User: A phenylalanine on a helix of a Clostridium molybdopterin oxidoreductase sits among side chains from two helices of a 67-residue minibinder. What does the rest of this interface look like?

Target: MESINLVCLACDRSCNLNISLDKNDITSVTGNACRKGISYAKKEYIVPSMTITTVITVLNGNSKIVPVKSEIVVPKSLIFKILSELRDLKVSAPIKSGDIIKENILNTGVNIIATSNVYLSK

Starting binder: NEYLRLFKKNLKFYVKMKDEMSKKNRKVVIKSIKRHYKYLLDIFRDDKKLRKEAKRLYKEAMKKLKQ

Predicted starting complex, target first:
Amino acid sequence: MESINLVCLACDRSCNLNISLDKNDITSVTGNACRKGISYAKKEYIVPSMTITTVITVLNGNSKIVPVKSEIVVPKSLIFKILSELRDLKVSAPIKSGDIIKENILNTGVNIIATSNVYLSK
Amino acid sequence: NEYLRLFKKNLKFYVKMKDEMSKKNRKVVIKSIKRHYKYLLDIFRDDKKLRKEAKRLYKEAMKKLKQ
Repeated sequence: MESINLVCLACDRSCNLNISLDKNDITSVTGNACRKGISYAKKEYIVPSMTITTVITVLNGNSKIVPVKSEIVVPKSLIFKILSELRDLKVSAPIKSGDIIKENILNTGVNIIATSNVYLSK
Repeated sequence: NEYLRLFKKNLKFYVKMKDEMSKKNRKVVIKSIKRHYKYLLDIFRDDKKLRKEAKRLYKEAMKKLKQ
């Protein structure tokens, strides 16, 4: 178990935050006087992040799947939860490359976009 | 373990959709699985049992996806 200390600058209280880590994942944030301290700790500590690439089920398309990616990196700790959400998602053709398939995935502020076209099946 | 359960479910999804993927899409998926697997091994770095099970699931899925 690893920990680091930061001074919270989210407000004028200057709380001394303790961030607990387990294998590069933040397990707890303590020492905050308000919920803004938790958000600050996560932003100030460089969160290990990666992009997501996967496929989504397509309904009524000339392909049963469409490849997608996240527009920017997301926290690594959320990867499997994001993949689980996307695995259950079904979208209808037509789809154009660049279309937003899921907006603000898991409240990360990150969109999931299509990387190929899928046309209507006839 | 929740990470392992979710990894397994995602692998099952990719295997199920194998025949719906173009050659290009399959390469993208395989690359993604390798990245997910590498991260999972780091999560489990101190747990030999979980690392062994993750490896078994990974190898089984990759065999199916490559054929």

Expert: All structures and binding effects here are computed predictions, not experimental measurements. That phenylalanine is target F80, surrounded by binder Y3, L6 and F7 from helix 1 and H36, Y39 and L40 from helix 2. Helix 1 also meets target L83, R87, T54, V55 and K64, while helix 2 forms hydrogen bonds with target T51, T53 and K76. Each design is compared with the incumbent, the best so far.

User: Assess whether F13W+L40Y damages binding to the target.

Expert: It does; predicted binding suffers badly. In helix 1, W13 keeps the phenylalanine's contact with target R87 and adds target V55. In helix 2, binder Y40 lies against target F80, as the leucine does. Both side chains are bulkier, but the contacts don't explain the loss.

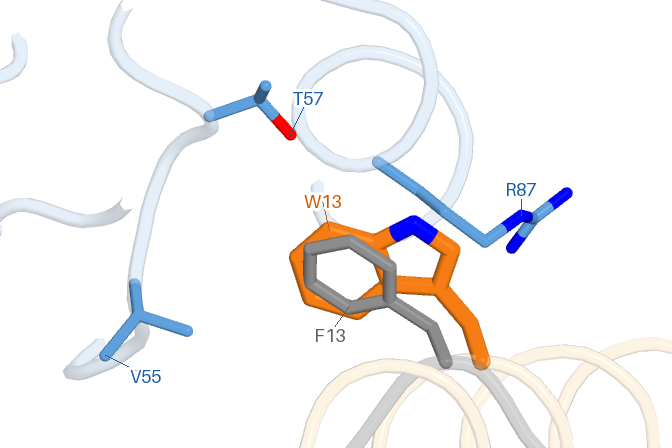
F13W beside target V55, T57 and R87, with the old side chain gray, the new one orange and target residues blue. Dashes in these pictures mark polar contacts in a single prediction; the text goes by what most predictions agree on, which may be fewer bonds.

User: Is N10A+M21L something I'd regret ordering, binding-wise?

Expert: Probably; modelled binding gets much worse. Binder N10 rests on target L83, whereas alanine loses that contact and only grazes target R87. In the binder's loop, L21 sits more firmly on target I65 than methionine does. The short alanine may leave a gap, though the two effects can't be separated.

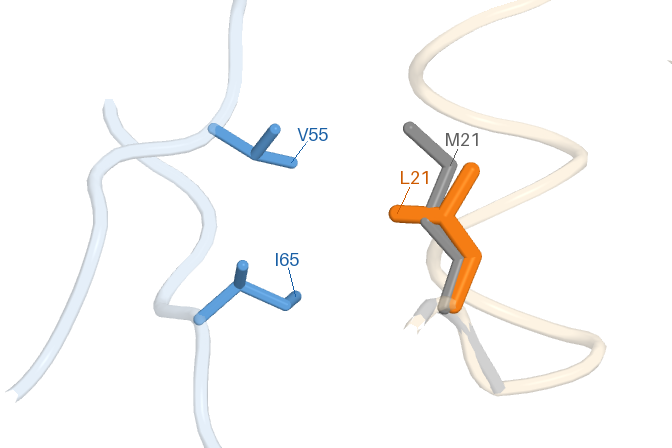
M21L near target V55 and I65, with the old binder laid onto the new pose.

User: Does N10I+D42W give the target a stronger partner than the incumbent?

Expert: No, a weaker one is predicted. Binder I10 meets target R87 in place of L83. W42, in helix 2, reaches target Y40 where aspartate has no lasting contact, while binder R35 loses its hydrogen bond to the target T51 backbone. The added aromatic contact apparently doesn't cover the losses.

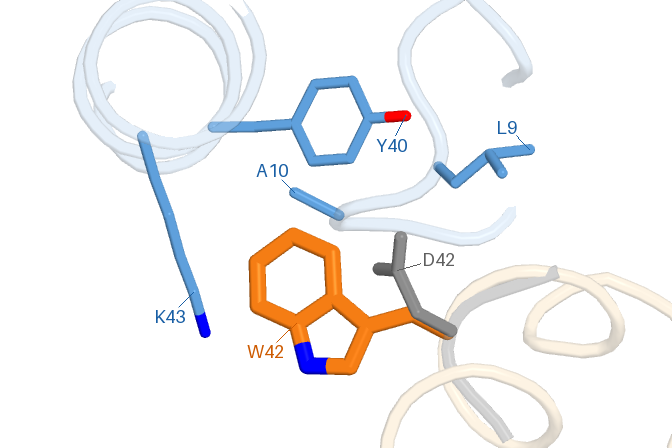
D42W near target L9, A10, Y40 and K43, with the binders overlaid.

User: Assess whether N25T+H36N damages binding.

Expert: It doesn't; predicted binding improves, and this becomes the incumbent. Both edits are in helix 2. T25 only brushes target V55, I65 and P67, where asparagine leans on I65. N36 keeps the histidine's contact with target F80 but not L83, and binder V29 eases off target V55. These thinner contacts don't account for the gain.

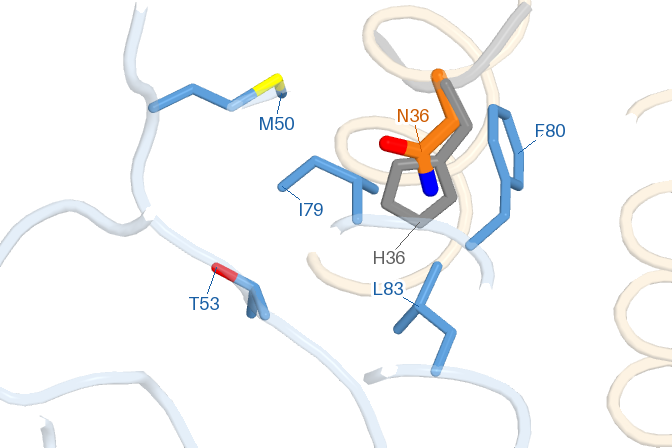
H36N among target M50, T53, I79, F80 and L83.

User: Would I regret ordering E20L+Y39G?

Expert: Probably; computed binding falls sharply. In helix 1, L20 stays on target K64 but gives up target I65 and the negative charge. Binder Y39 covers target K76 and F80 and hydrogen-bonds to the K76 backbone, whereas glycine scarcely reaches K76. Losing that ring, and loosening the helix with glycine, may outweigh a new salt bridge from binder D42 to target K76.

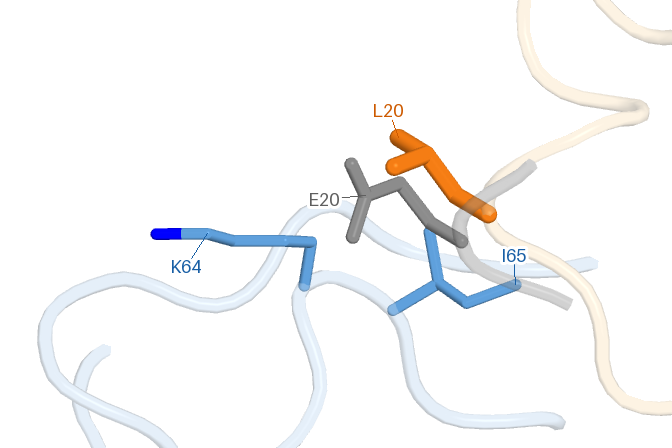
E20L beside target K64 and I65.

User: Check whether M21L+S32N gives the target a stronger partner.

Expert: No, a far weaker one, by prediction. Binder S32 fits against target T53 and hydrogen-bonds to its backbone; asparagine loses the bond and merely skims target T53 and L83. L21 loosens the methionine's hold on target I65, and binder R35 loses a hydrogen bond to target T51. Serine's small size may suit this close approach, but M21L could share the blame.

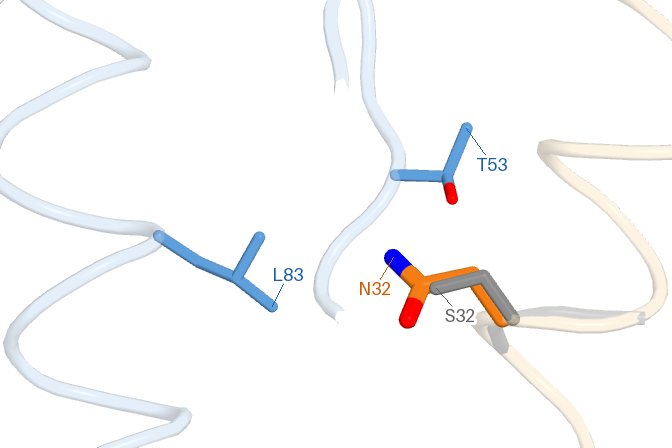
S32N near target T53 and L83, with the binders overlaid.

User: Assess whether Y3D+K9E damages binding.

Expert: It doesn't; modelled binding improves, and both helix 1 edits are carried forward. D3 still touches target F80, as the tyrosine does. Binder K9 holds a positive charge close to target R87, while E9 makes only glancing contact with it. Relief of that repulsion is a plausible cause, although neither edit appears alone.

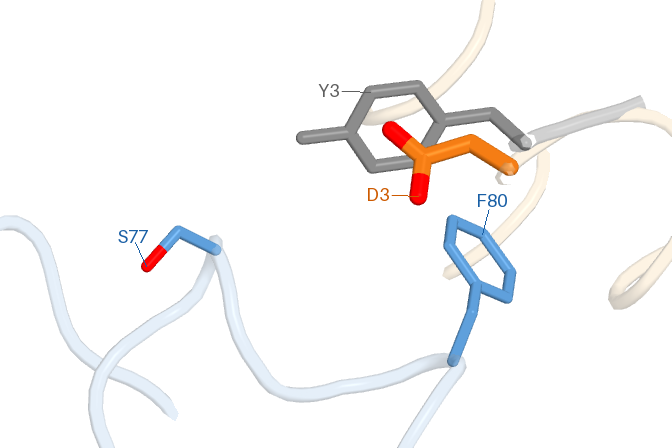
Y3D beside target S77 and F80.

User: Is M17V+V29Y an order I'd regret?

Expert: Probably; expected binding is much worse. V17, in helix 1, loses the methionine's faint contacts with target K64 and I65. In helix 2, where valine just grazes target V55, Y29 presses on target T54 and V55 and hydrogen-bonds to the T54 backbone. That looks attractive, so the contacts leave a drop this large unexplained.

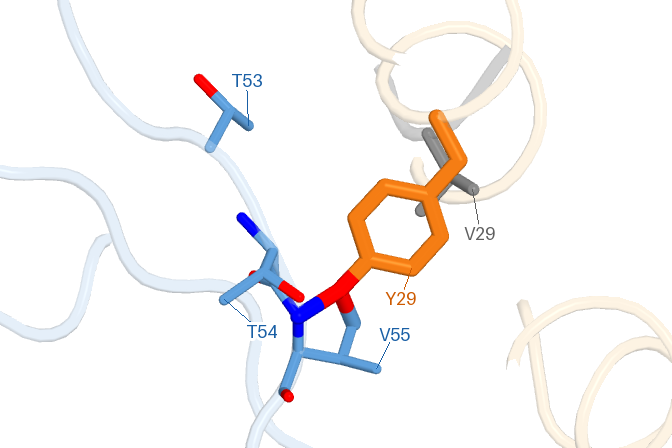
V29Y beside target T53, T54 and V55.

User: Does F7Y+V29A make a stronger partner than the incumbent?

Expert: No, a weaker one in the predictions. Binder Y7 meets target F80 just as phenylalanine does, and A29 loses the valine's light touch on target V55. A hydroxyl may be costly to bury in the nonpolar cluster, but the contacts change too little to say.

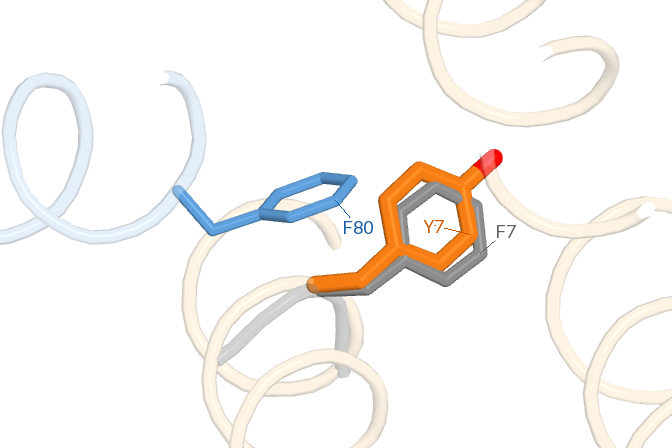
F7Y beside target F80, with the binders overlaid.

User: Assess whether L6E+R35K damages binding.

Expert: It doesn't; predicted binding is about level, so the incumbent stays. Binder E6 keeps the leucine's contact with target F80, trading target K81 for a hydrogen bond to S84 and a salt bridge with R87. Binder K35 stays on target M50 and adds hydrogen bonds to target T51. The cost of stripping water from these polar groups may cancel their benefit.

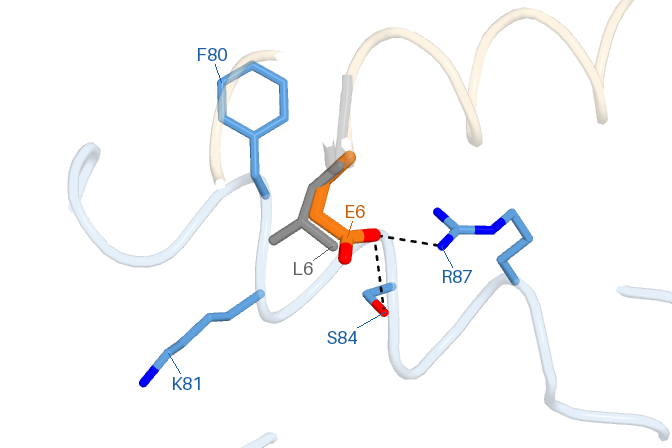
L6E among target F80, K81, S84 and R87.

User: Would I regret ordering Y14T+M21Q?

Expert: Probably; computed binding gets far worse. Binder Y14, in helix 1, hydrogen-bonds to target T54 and lies over target V55, while threonine holds on to neither. Q21 retains the methionine's contact with target I65. Leaving this strand uncovered is a likely cost, though the more polar loop residue may also matter.

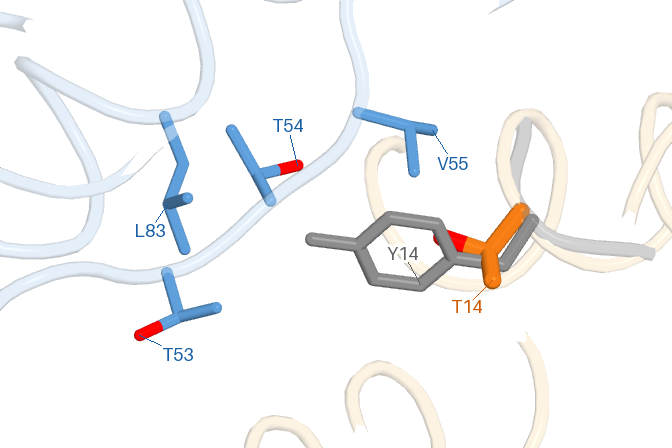
Y14T near target T53, T54, V55 and L83.

User: Check whether D3L+L6Y+F13L gives the target a stronger partner.

Expert: No, a much weaker one is predicted. Binder L3 and Y6 both stay on target F80, with Y6 exchanging target K81 for S84. L13 keeps target R87 but loses V55, which F13 reaches in the incumbent, and binder N10 comes off target L83. Those two losses could explain the decline.

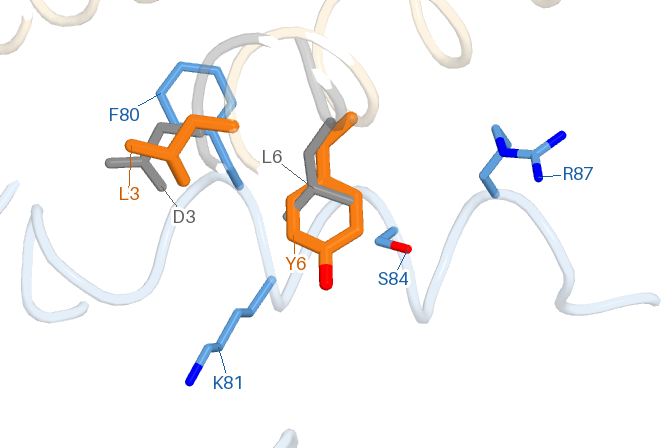
L6Y and D3L near target F80, K81, S84 and R87.

User: Assess whether F7M+F13V damages binding.

Expert: It does; modelled binding suffers heavily. Binder M7 still meets target F80, but without an aromatic ring. V13 touches target R87 and no longer spans to V55. Reach can't be the whole story at position 13, since tryptophan meets both in a design that also fares badly; the particular shape of phenylalanine may matter.

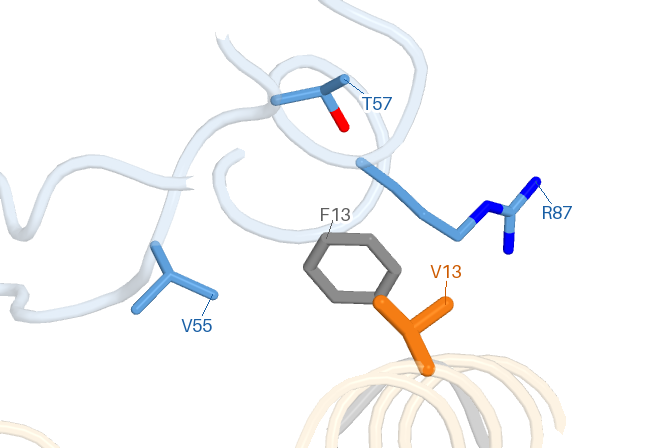
F13V beside target V55, T57 and R87.

User: Is L6E+L11F+N36D something I'd regret ordering?

Expert: Probably; predicted binding gets worse. Binder E6 again leaves target K81 and forms a salt bridge with R87. Position 11, in helix 1, has no lasting target contact either way, and D36 sits on target F80 like the asparagine. A charge against that nonpolar ring may be unwelcome, but its effect isn't isolated.

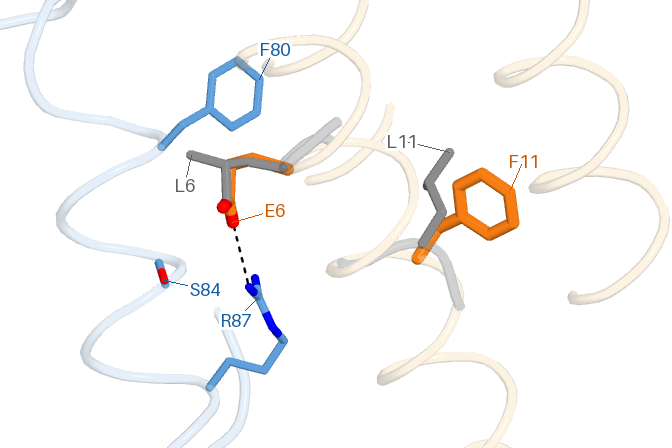
L6E and L11F with target F80, S84 and R87, the binders overlaid.

User: Does D3T+N10S+L40F give the target a stronger partner?

Expert: No, a weaker one, as modelled. Binder T3 preserves the contact with target F80, but F40 hardly reaches that ring, despite being larger than leucine. S10 loses both the asparagine's contact with target L83 and its hydrogen bond to target R87, suggesting that serine is too short.

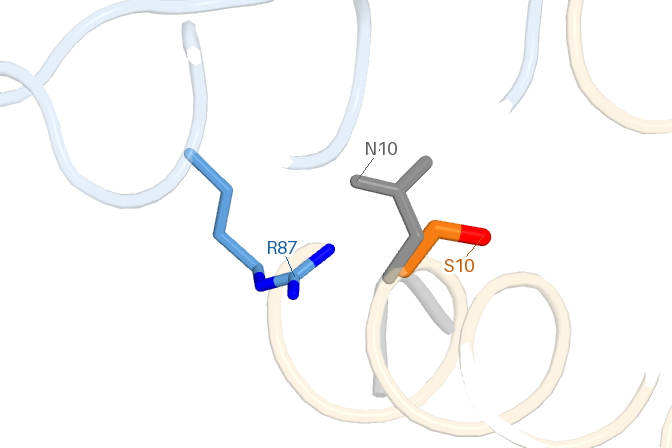
N10S near target R87, with the binders overlaid.

User: Assess whether L6F+F7R damages binding.

Expert: It does; computed binding drops steeply. Binder F6 adds target S84 to the leucine's contacts with F80 and K81. R7 remains against target F80, and binder N10 slips off target L83. Swapping a ring for a charge in this cluster is a plausible cost, as is extra bulk at position 6.

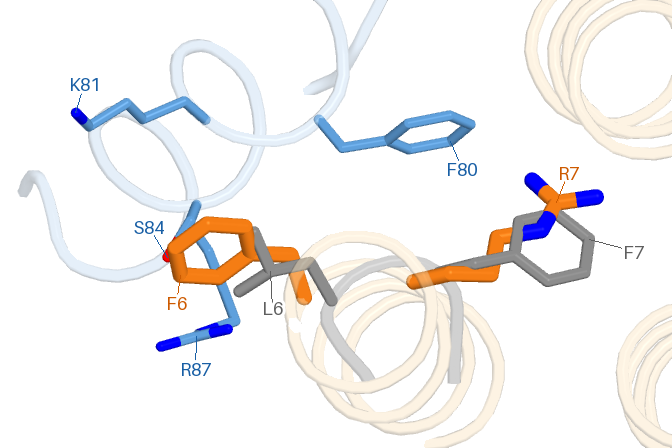
L6F and F7R near target F80, K81, S84 and R87.

User: Would I regret ordering N10E+Y14L+I33S?

Expert: No, it improves predicted binding and becomes the incumbent. Binder E10 keeps target L83, turns the hydrogen bond with target R87 into a salt bridge, and hydrogen-bonds to target T54. L14 gives up the tyrosine's bond to T54 and only skims that strand. Position 33, in helix 2, stays clear of the target, and binder M21 shifts from target I65 to V55. Glutamate may be taking over the tyrosine's polar role, though the gain belongs to the edits together.

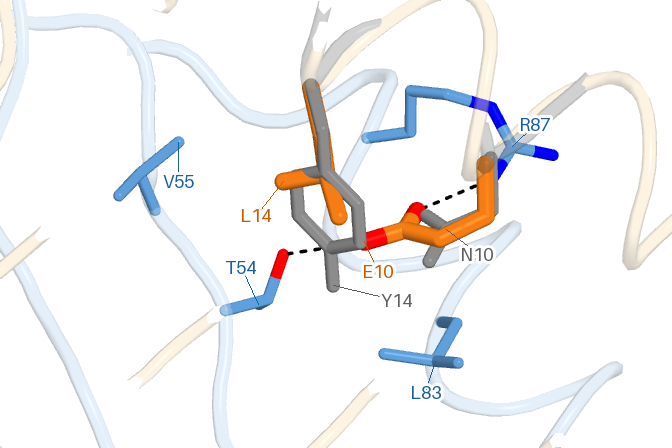
N10E and Y14L near target T54, V55, L83 and R87, with the binders overlaid.

User: Check whether I30M+D42E makes a stronger partner than the incumbent.

Expert: No, a roughly equivalent one is predicted, and neither edit is kept. Position 30, in helix 2, has no steady target contact before or after. Binder E42 reaches target K76 for a salt bridge that aspartate lacks here, but such pairs often add little when exposed to water.

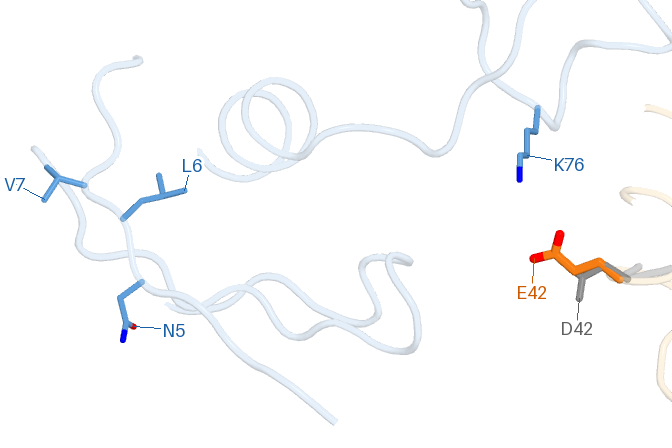
D42E near target N5, L6, V7 and K76.

User: Assess whether L6F+E20Q+K34R damages binding.

Expert: It does; expected binding suffers. Binder F6 keeps target F80 but exchanges K81 for S84. Q20 stays against target K64 without the glutamate's complementary charge, and position 34, in helix 2, remains off the target. The larger ring or the lost charge could be responsible.

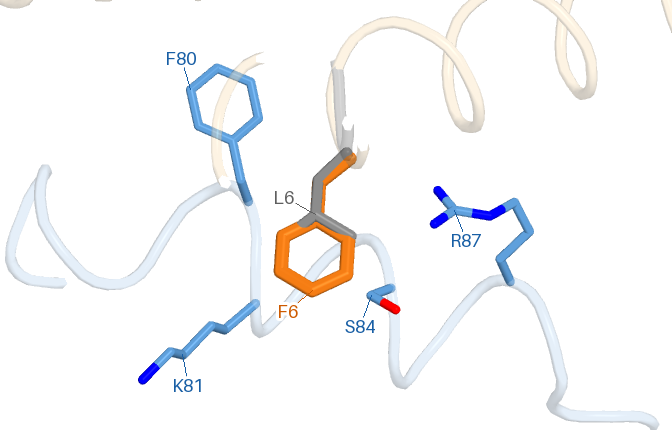
L6F among target F80, K81, S84 and R87.

User: Which design is best overall?

Expert: The one combining N25T+H36N, Y3D+K9E and N10E+Y14L+I33S. It is predicted to bind far better than the start, and its interface is modelled with confidence.

Final binder: NEDLRLFKEELKFLVKMKDEMSKKTRKVVIKSSKRNYKYLLDIFRDDKKLRKEAKRLYKEAMKKLKQ

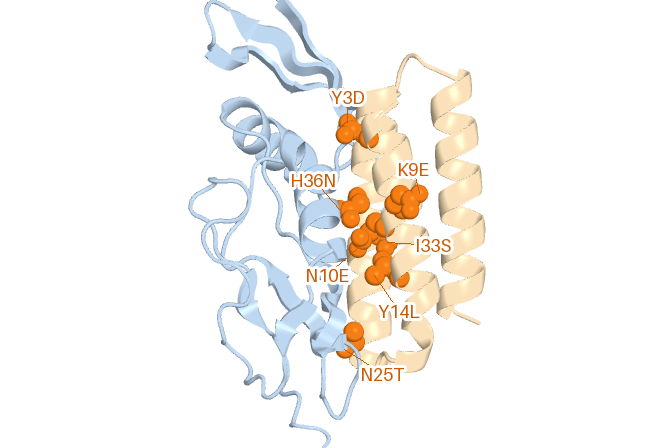
The final complex, with the target pale blue, the binder pale orange and side chains that differ from the start as orange spheres.

User: What does this target want from a binder?

Expert: The edits come in groups, so preferences at single positions are inferences. The predictions favor enclosing target F80 with binder L6, F7, Y39 and L40, a mix of leucines and aromatic rings, while smaller polar residues, D3 and neutral N36, complete the surround. Near target R87 they favor acidic side chains over lysine: E9, and an E10 long enough to link target R87, L83 and T54.

Along the target's strands, they favor phenylalanine at binder position 13, spanning target V55 and R87, and a small serine at 32 bonded to the target T53 backbone. Binder M17 and M21 supply nonpolar contact with target I65 and V55, while binder E20 meets target K64 and binder R35 bonds to target T51.

They disfavor replacing binder F7 or F13, glycine at 39, aromatic rings at 6, and residues at 10 that let go of target L83. Shrinking binder Y14 fares well only in the design where E10 takes up the bond to target T54. Extra salt bridges from positions 6 or 42 come with no predicted gain, so the predictions favor preserving the fit around target F80, L83 and R87 over simply adding contacts.